# A nanobody against a pyridoxamine 5'-phosphate oxidase domain protein

The target was the pyridoxamine 5'-phosphate oxidase N-terminal domain-containing protein from Oceanospirillum.

Target sequence: MSLSLSEVQIEQQAFRAQCQSLVLSTLNEHQCPETSYAPFVTDDAGNHYIFVSELAAHTRHLLANQKVSWMLIADEQDTRQIFARRRFTCLGRAEVISRDAPEYSPRLEQMQAQFGEIIDLLKSLNDFYLIKLCPTQATYVRGFGQAYRLTGEGLNDIEHLQRS

Starting nanobody, numbered sequentially rather than by an antibody scheme: QVQLVETGGGLVQAGGSLRLSCATSGFTVSTNPTGWYRQAPGKERELVASILNTGFTQYADSVKGRFTISRDNAKNTISLEMNSLKPDDTAVYYCNILRLGRDAEWNWGQGTQVTVSS

The predicted pose of the binder on its target:
């Protein structure tokens, strides 16, 4: 029994809410992609926030070039068919959130609640940046032949990706 | 074993109100996405309202401002308060709990009929 598009929307939102970290793809100074990792939290609109040190290459990449892709993916041991591993992949742009922005402190409080007192230490360091990953499109895979494209504001537009 | 039982449906005049309740057993409503869906004759089942595992609520445009979804973690129940009912709200209403683990388990109740007369 196939799910309706509205049901798939609920499922992908629930999947993203279960994840605590993402695989990140950034462009280095030579325009080559590099893969990395960061823990994250989300807002109600589905944006992902990471809190990353300038010592990490991905931070310097995102400060220089806002183009970014990232993926939330299920554990392999939670996957029945490895070719159809549940995942949510985004294309979008990075936005550095100023320490003076109204959303800065609430996001860090959210991170502290989720990840613990380590966040108190990290936020006292001058080389950490709160970066908002703003998706312009995403793909949700839930099974074989079960891929969906999400677009539009808040990723509210959803369609099943089918062979034509 | 997971069971969902909807109650509170019935016949009501346009402009009236109903409160649907869903008793759940076999898992916890506070940690799983829950929702109310409806299906009118000849139509596909559509989302009416949902609560995500984060607590975020969503509503279909056709019911915004008129319907309210809630959950009671102590009683392990999900409710839908329906006000200003219209004939177009006539449908079988289903509650749902999504358990997302190795598989996506979409757990449905048997449904309760809501009929809104003009």
């Amino acid at each position: 029994m196939s799910l309706s598009l509205s049901e798939v929307q609920i499922e992908q939102q629930a999947f993203r809410a279960q994840c605590q970290s993402l695989v990140l793809s950034t462009l280095n100074e030579h325009q080559c992609p590099e893969t990395s990792y960061a823990p994250f939290v989300t807002d109600d609109a589905g944006n992902h926030y990471i809190f990353v040190s300038e010592l990490a290459a991905h931070t310097r990449h995102l400060l220089a070039n806002q183009k970014v892709s990232w993926m939330l993916i299920a554990d392999e041991q939670d996957t029945r068919q490895i070719f159809a591993r549940r995942r949510f992949t985004c294309l979008g742009r990075a936005e550095v959130i100023s320490r003076d922005a109204p959303e800065y402190s609430p996001r860090l409080e959210q991170m502290q609640a989720q990840f613990g007192e380590i966040i108190d230490l990290l936020k006292s360091l001058n080389d950490f940046y709160l970066i908002k990953l703003c998706p312009t499109q995403a793909t949700y895979v839930r099974g074989f032949g079960q891929a969906y494209r999400l677009t539009g504001e808040g990723l509210n537009d959803i369609e099943h990706l089918q062979r034509s | 074993q997971v069971q969902l039982v909807e109650t509170g449906g019935g016949l009501v005049q346009a402009g009236g109100s109903l409160r649907l309740s869903c008793a759940t057993s076999g898992f916890t409503v506070s940690t799983n996405p829950t929702g109310w869906y409806r299906q009118a004759p000849g139509k596909e089942r559509e989302l009416v309202a949902s609560i995500l595992n984060t607590g975020f609520t969503q509503y279909a445009d056709s019911v915004k401002g008129r319907f309210t979804i809630s959950r009671d973690n102590a009683k392990n129940t999900i409710s839908l308060e329906m006000n200003s009912l219209k004939p177009d709200d006539t449908a079988v209403y289903y509650c749902n709990i999504l358990r997302l683990g190795r598989d996506a388990e979409w757990n449905w109740g048997q449904g309760t009929q809501v009929t809104v007369s003009s």

All structures and outcomes here were computed, and the predicted quality of each interface has no support from experiment.

## CDR2 and CDR3 along the target helix

The first mutant combined N53L in CDR2 with W106I in CDR3, and was expected to hurt binding severely. In the starting nanobody, Trp106 lay against target Leu3, Glu7, Ile10 and Glu11 and hydrogen-bonded to Glu11, while Asn53 only grazed the target. The mutant could not be placed reliably. Isoleucine lacks both the broad ring and the NH donor of tryptophan, a plausible cause, although the two mutations were not separated here.

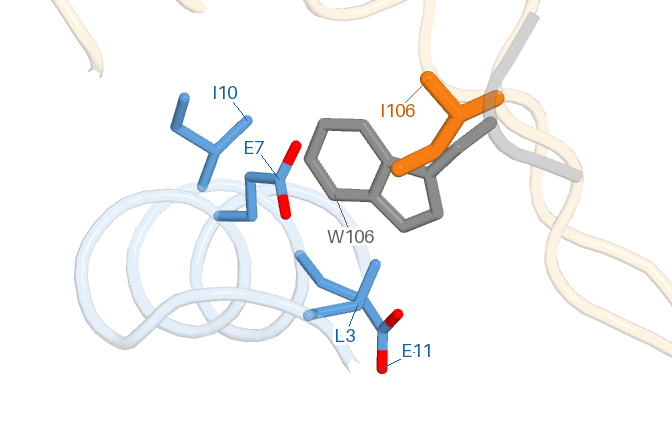
W106I is shown beside target Leu3, Glu7, Ile10 and Glu11, with the old side chain gray, the new one orange and target residues blue. Each close-up shows one of several predicted models, with close polar atoms joined by dashes; the text counts only contacts that most of the models share.

N53Y, made alone on the unchanged parent sequence, was expected to hurt. Where Asn53 had brushed target Ala14, Ala17 and Gln18, the tyrosine rested on Ala17 and hydrogen-bonded to its backbone. These apparently favorable contacts did not explain the result, and Asn53 was kept.

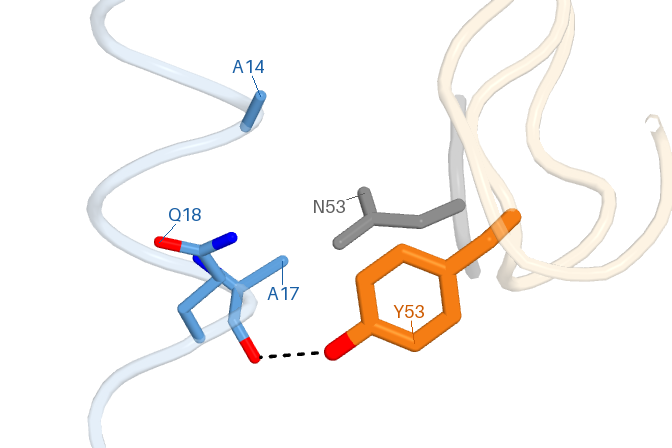
N53Y is shown near target Ala14, Ala17 and Gln18.

The CDR3 mutation L100Y was expected to hurt greatly. Leu100 had sat among target Ala14, Phe15, Gln18 and Arg86, with a backbone hydrogen bond to Gln18. With tyrosine, no dependable arrangement of the complex emerged. This partly nonpolar site may have had no room for the hydroxyl at the ring's tip, or no partner to repay the cost of burying it.

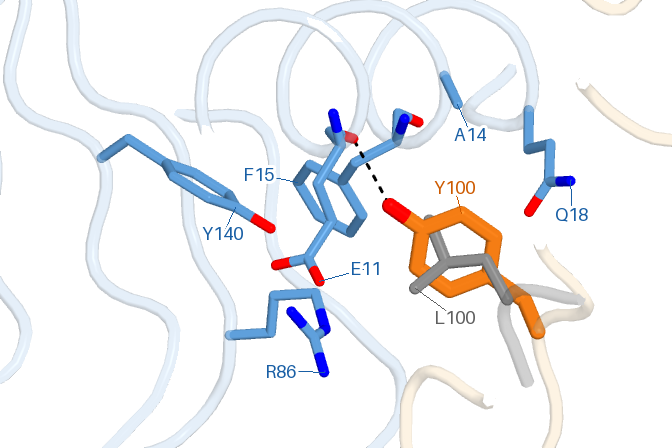
L100Y is shown among target Glu11, Ala14, Phe15, Gln18, Arg86 and Tyr140.

Together, S50Y in CDR2 and L100F in CDR3 were expected to help, and both entered the parent sequence. Tyr50 leaned on target Ile10, which serine had scarcely reached. Phe100 lost the backbone hydrogen bond but kept the leucine's neighbors and added target Glu11, suggesting that a ring without a hydroxyl filled the site well. Elsewhere, binder Asn53 settled against target Ala17, and binder Phe56 reached target Asp43. This mutant alone could not apportion the gain between its mutations.

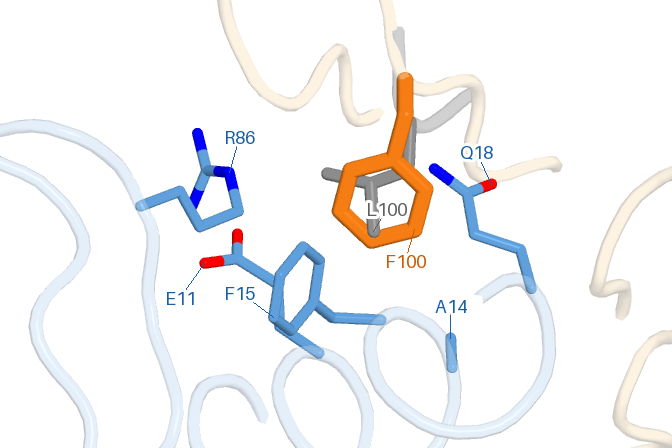
L100F is shown among target Glu11, Ala14, Phe15, Gln18 and Arg86.

## Beside the target's charged side chains

Pairing L98Q with D103L, both in CDR3, was expected to hurt badly. Binder Leu98 had touched target Glu11, and binder Asp103 had formed a salt bridge with target Arg80. The mutant made the first position polar and removed the charge from the second. Either change could have been responsible, and no trustworthy model of the complex was available to distinguish them.

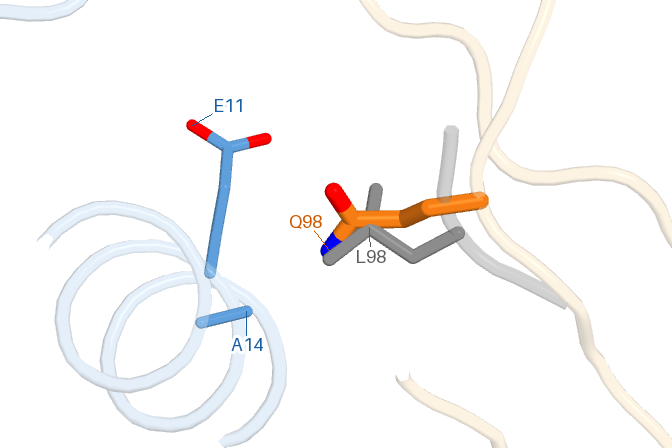
L98Q is shown near target Glu11 and Ala14, with the mutant laid onto the pose of the parent sequence.

L98D by itself was expected to hurt severely, and it too left the nanobody's placement uncertain. Aspartate would put a negative charge where leucine had met target Glu11, inviting repulsion and giving up nonpolar surface. Both polar replacements were consistent with a preference for a hydrophobic residue here, and Leu98 stayed.

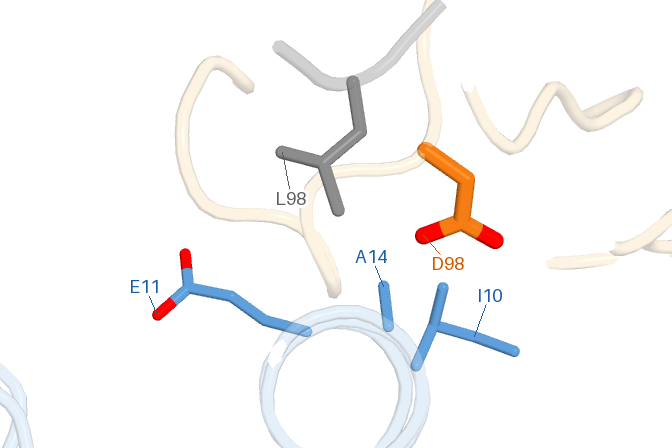
L98D is shown near target Ile10, Glu11 and Ala14, with the mutant laid onto the pose of the parent sequence.

The mutant carrying F56Y in CDR2 and R102M in CDR3 was expected neither to help nor to hurt, and was not carried forward. Tyr56 lay against target Asp43 and Asp44 just as phenylalanine had. Met102 still touched target Asp78, but lost the arginine's contact with Arg80 and its hydrogen bond to the Thr79 backbone. Unless the mutations offset each other, a positive charge at binder position 102 contributed little, perhaps because target Arg80 countered any attraction to Asp78.

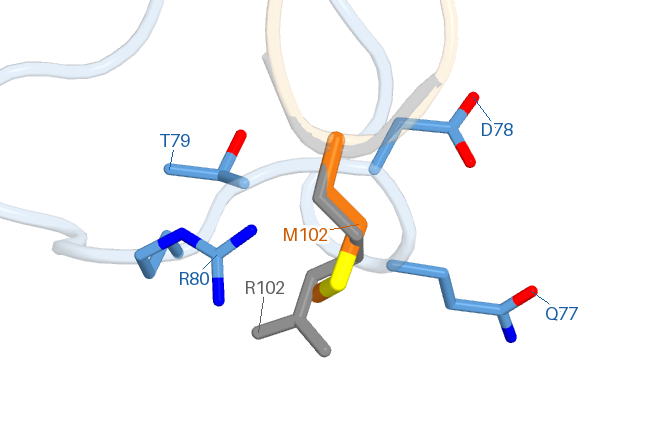
R102M is shown beside target Gln77, Asp78, Thr79 and Arg80.

## The helix face and the neighboring loops

N53T, combined with the reversion F100L, was expected to hurt. Thr53 made no stable contact where asparagine had met target Ala17. Leu100 recovered the backbone hydrogen bond to target Gln18 but no longer reached Glu11. Binder Thr54 also came away from target Ala17, and binder Phe56 from target Asp43. Packing thus thinned in both CDRs, and neither mutation could be blamed alone.

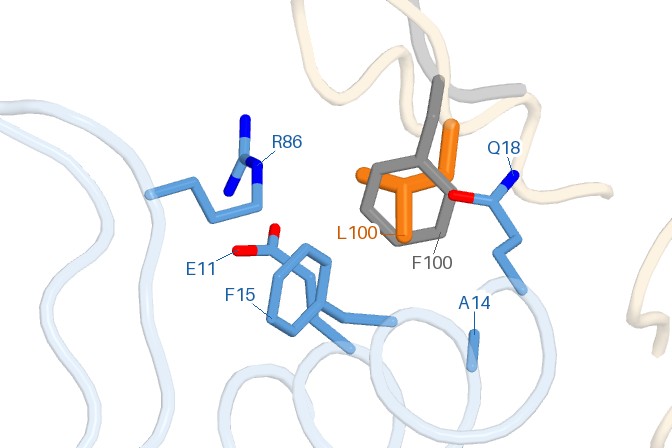
F100L is shown among target Glu11, Ala14, Phe15, Gln18 and Arg86.

The single CDR2 mutation L52F was expected to help, and it joined the parent sequence. Leucine had touched target Gln13 and Ala14, and phenylalanine extended that coverage to Ile10, a turn earlier on the helix. The broader ring probably buried more of this nonpolar face, enough to outweigh the lost contact between binder Asn53 and target Ala17.

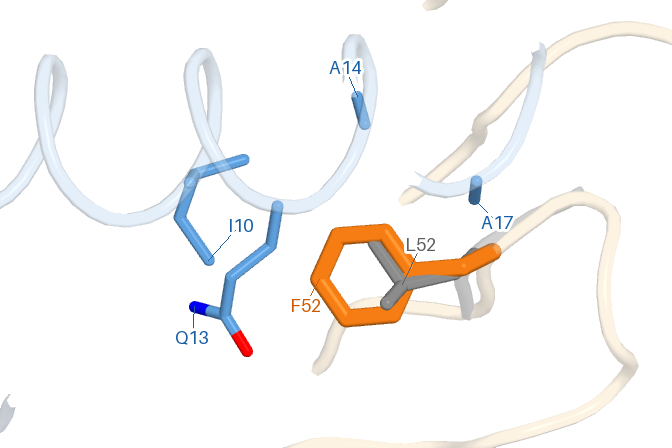
L52F is shown against target Ile10, Gln13, Ala14 and Ala17.

In CDR3, D103W was expected to hurt greatly. The salt bridge to target Arg80 gave way to simple contact between that arginine and the indole, and binder Arg102 lost touch with target Asp78. Charge loss may have played a part, but the neighbor's lost contact suggested that the bulky ring disturbed how CDR3 met the target loop.

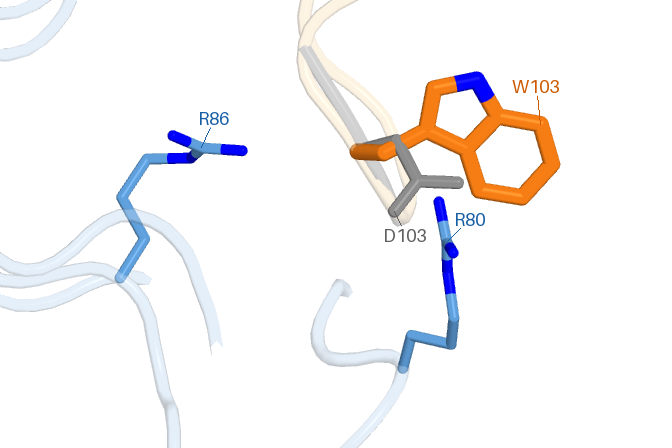
D103W is shown near target Arg80 and Arg86.

Introducing F56I with F100W was expected to hurt severely. Ile56 kept target Asp44 but lost Asp43, and Trp100, despite its size, lost Glu11. Binder Thr54 and Arg102 parted from target Ala17 and Asp78 respectively, while framework Arg45 gained a salt bridge with target Glu7. Such scattered changes suggested that the nanobody had shifted, possibly because tryptophan overfilled its site, although losing the ring at position 56 could also have mattered. The parent sequence stood.

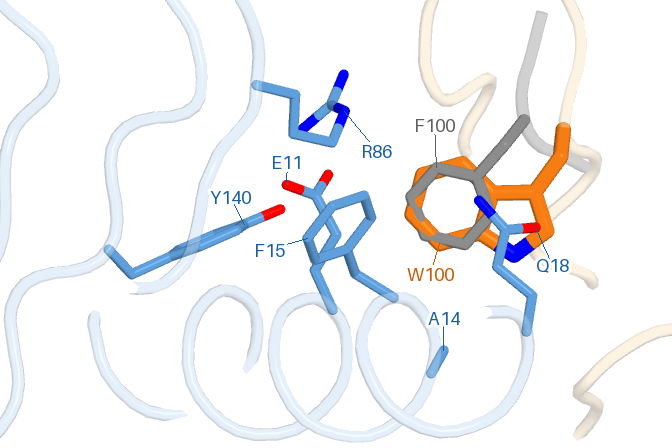
F100W is shown among target Glu11, Ala14, Phe15, Gln18, Arg86 and Tyr140.

## CDR1 and the edges of the interface

P33S in CDR1 was expected to help, and was adopted into the parent sequence. Serine touched target Ala14, as proline had, and binder Asn53 regained target Ala17. The direct contact did not explain the gain. A small residue free of proline's backbone constraint may have let the nearby loops settle more closely on the helix.

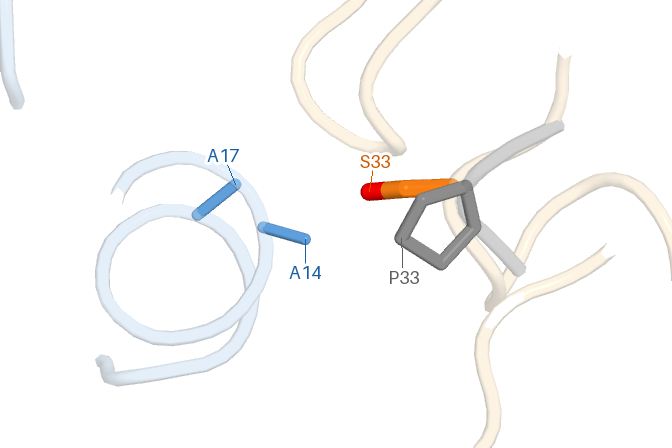
P33S is shown near target Ala14 and Ala17.

The next mutant, S33L with R102W, was expected to hurt badly. Leu33 reached target Ile10 as well as Ala14. Trp102 kept target Asp78, added Arg80 and hydrogen-bonded to the Gln77 backbone. Elsewhere, binder Leu98 gained target Glu11, while binder Phe56 lost target Thr42. The contacts offered little reason for so large a decline, though either enlarged side chain might have strained the fit. Touching more of the target did not ensure a better predicted interface.

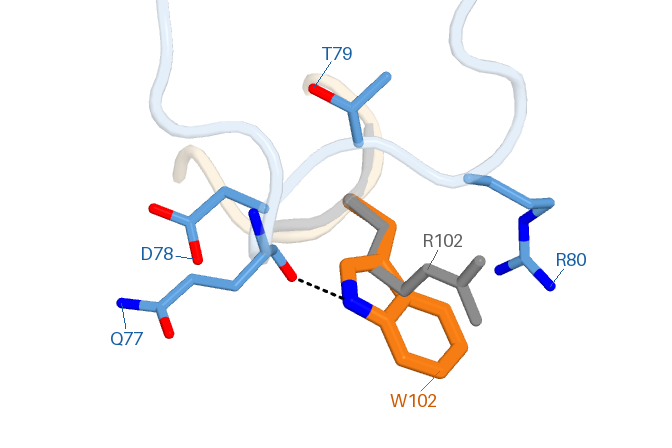
R102W is shown beside target Gln77, Asp78, Thr79 and Arg80.

N53L together with D103T was expected to make little difference, so the parent sequence was retained. Leu53 kept target Ala17 and added Gln18, whereas Thr103 gave up the salt bridge and only skimmed target Arg80 and Arg86. The bridge therefore seemed dispensable, unless the leucine compensated for it. The result also pointed toward W106I as the damaging mutation in the first mutant, although the surrounding sequence had since changed.

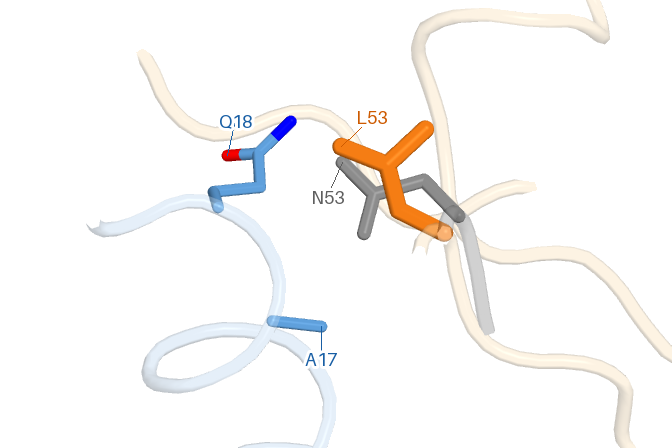
N53L is shown near target Ala17 and Gln18.

## The CDR3 contact surface

Made alone, the reversion F100L was expected to hurt. Leucine retained target Glu11, Ala14, Phe15 and Gln18 and restored the backbone hydrogen bond to Gln18, but fell short of Arg86. Binder Leu98 gained target Glu11, and binder Ser33 lost target Ala14. This comparison isolated the benefit of Phe100, whose ring apparently spanned the site more fully than leucine could.

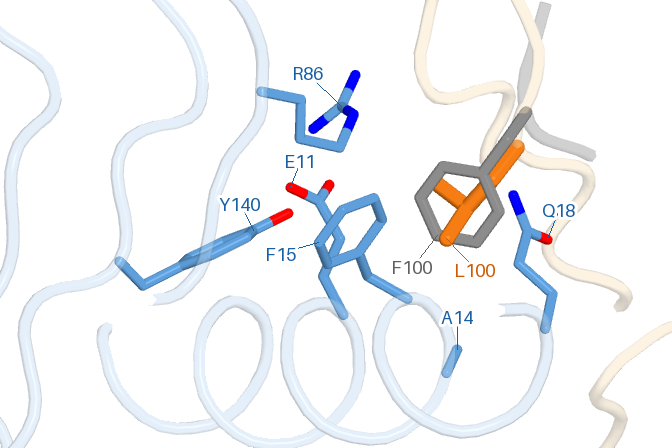
F100L is shown among target Glu11, Ala14, Phe15, Gln18, Arg86 and Tyr140.

F100L coupled with W106R was expected to hurt as well. Leu100 behaved as it had alone, with the same changes at binder Leu98 and Ser33. Arg106 kept target Leu3 and formed a salt bridge with Glu11, but lost the tryptophan's packing against Glu7 and Ile10 and approached the like charge of target Arg142. Binder Ala104 also left target Glu11. The new salt bridge did not rescue the reversion, though the separate effect of W106R remained unclear.

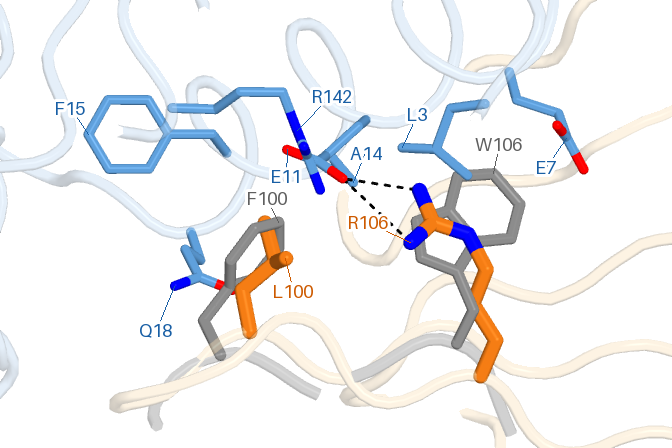
F100L and W106R are shown with target Leu3, Glu7, Glu11, Ala14, Phe15, Gln18 and Arg142.

On its own, R102M was expected to leave binding essentially unchanged, and it was not adopted. Arginine had touched target Asp78, while methionine lay along Asp78, Thr79 and Arg80. As in the earlier pairing with F56Y, a flexible neutral chain seemed to serve as well as a charged one.

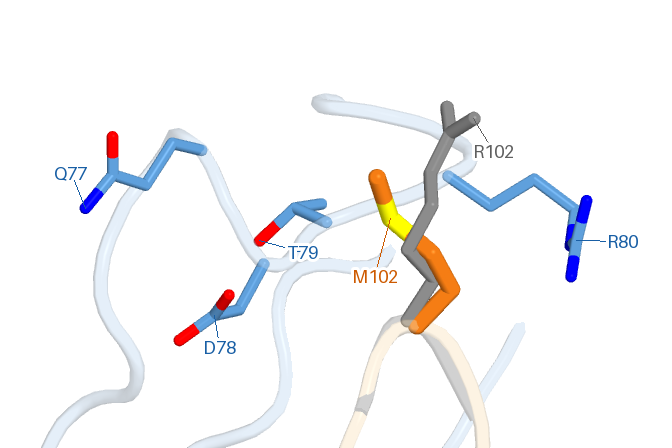
R102M is shown alongside target Gln77, Asp78, Thr79 and Arg80.

## The whole interface

The best design carried P33S, S50Y, L52F and L100F. Together these mutations were expected to help greatly relative to the starting nanobody, and the interface was modelled with confidence.

Final sequence: QVQLVETGGGLVQAGGSLRLSCATSGFTVSTNSTGWYRQAPGKERELVAYIFNTGFTQYADSVKGRFTISRDNAKNTISLEMNSLKPDDTAVYYCNILRFGRDAEWNWGQGTQVTVSS

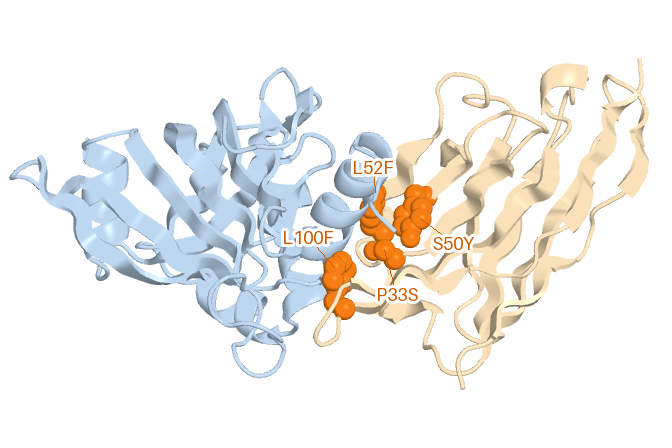
The final complex is shown with the target pale blue, the binder pale orange and the side chains that differ from the start as orange spheres.

The predictions favored a binder that covered the target helix from Glu7 to Gln18 with aromatic side chains. Phe52 over target Ile10, Gln13 and Ala14, and Phe100 between the helix and target Arg86, each had support from a single mutation. The binder's Trp106 at target Glu11, Tyr50 at target Ile10 and aromatic residue 56 beside target Asp43 and Asp44 also appeared suitable, although these positions were changed only in pairs. Around them, the predictions favored a small serine at binder position 33 and a nonpolar leucine at 98.

Near the target's Asp78 and Arg80, charge seemed to matter less than fit: binder position 102 accepted arginine or methionine, and 103 accepted aspartate or, alongside Leu53, threonine. The predictions argued against tyrosine at 53 or 100, aspartate at 98 and tryptophan at 103. With less certainty, because the mutations came in pairs, they also disfavored leucine at 33, glutamine at 98, tryptophan at 100 or 102, and removal of the ring at 56 or 106.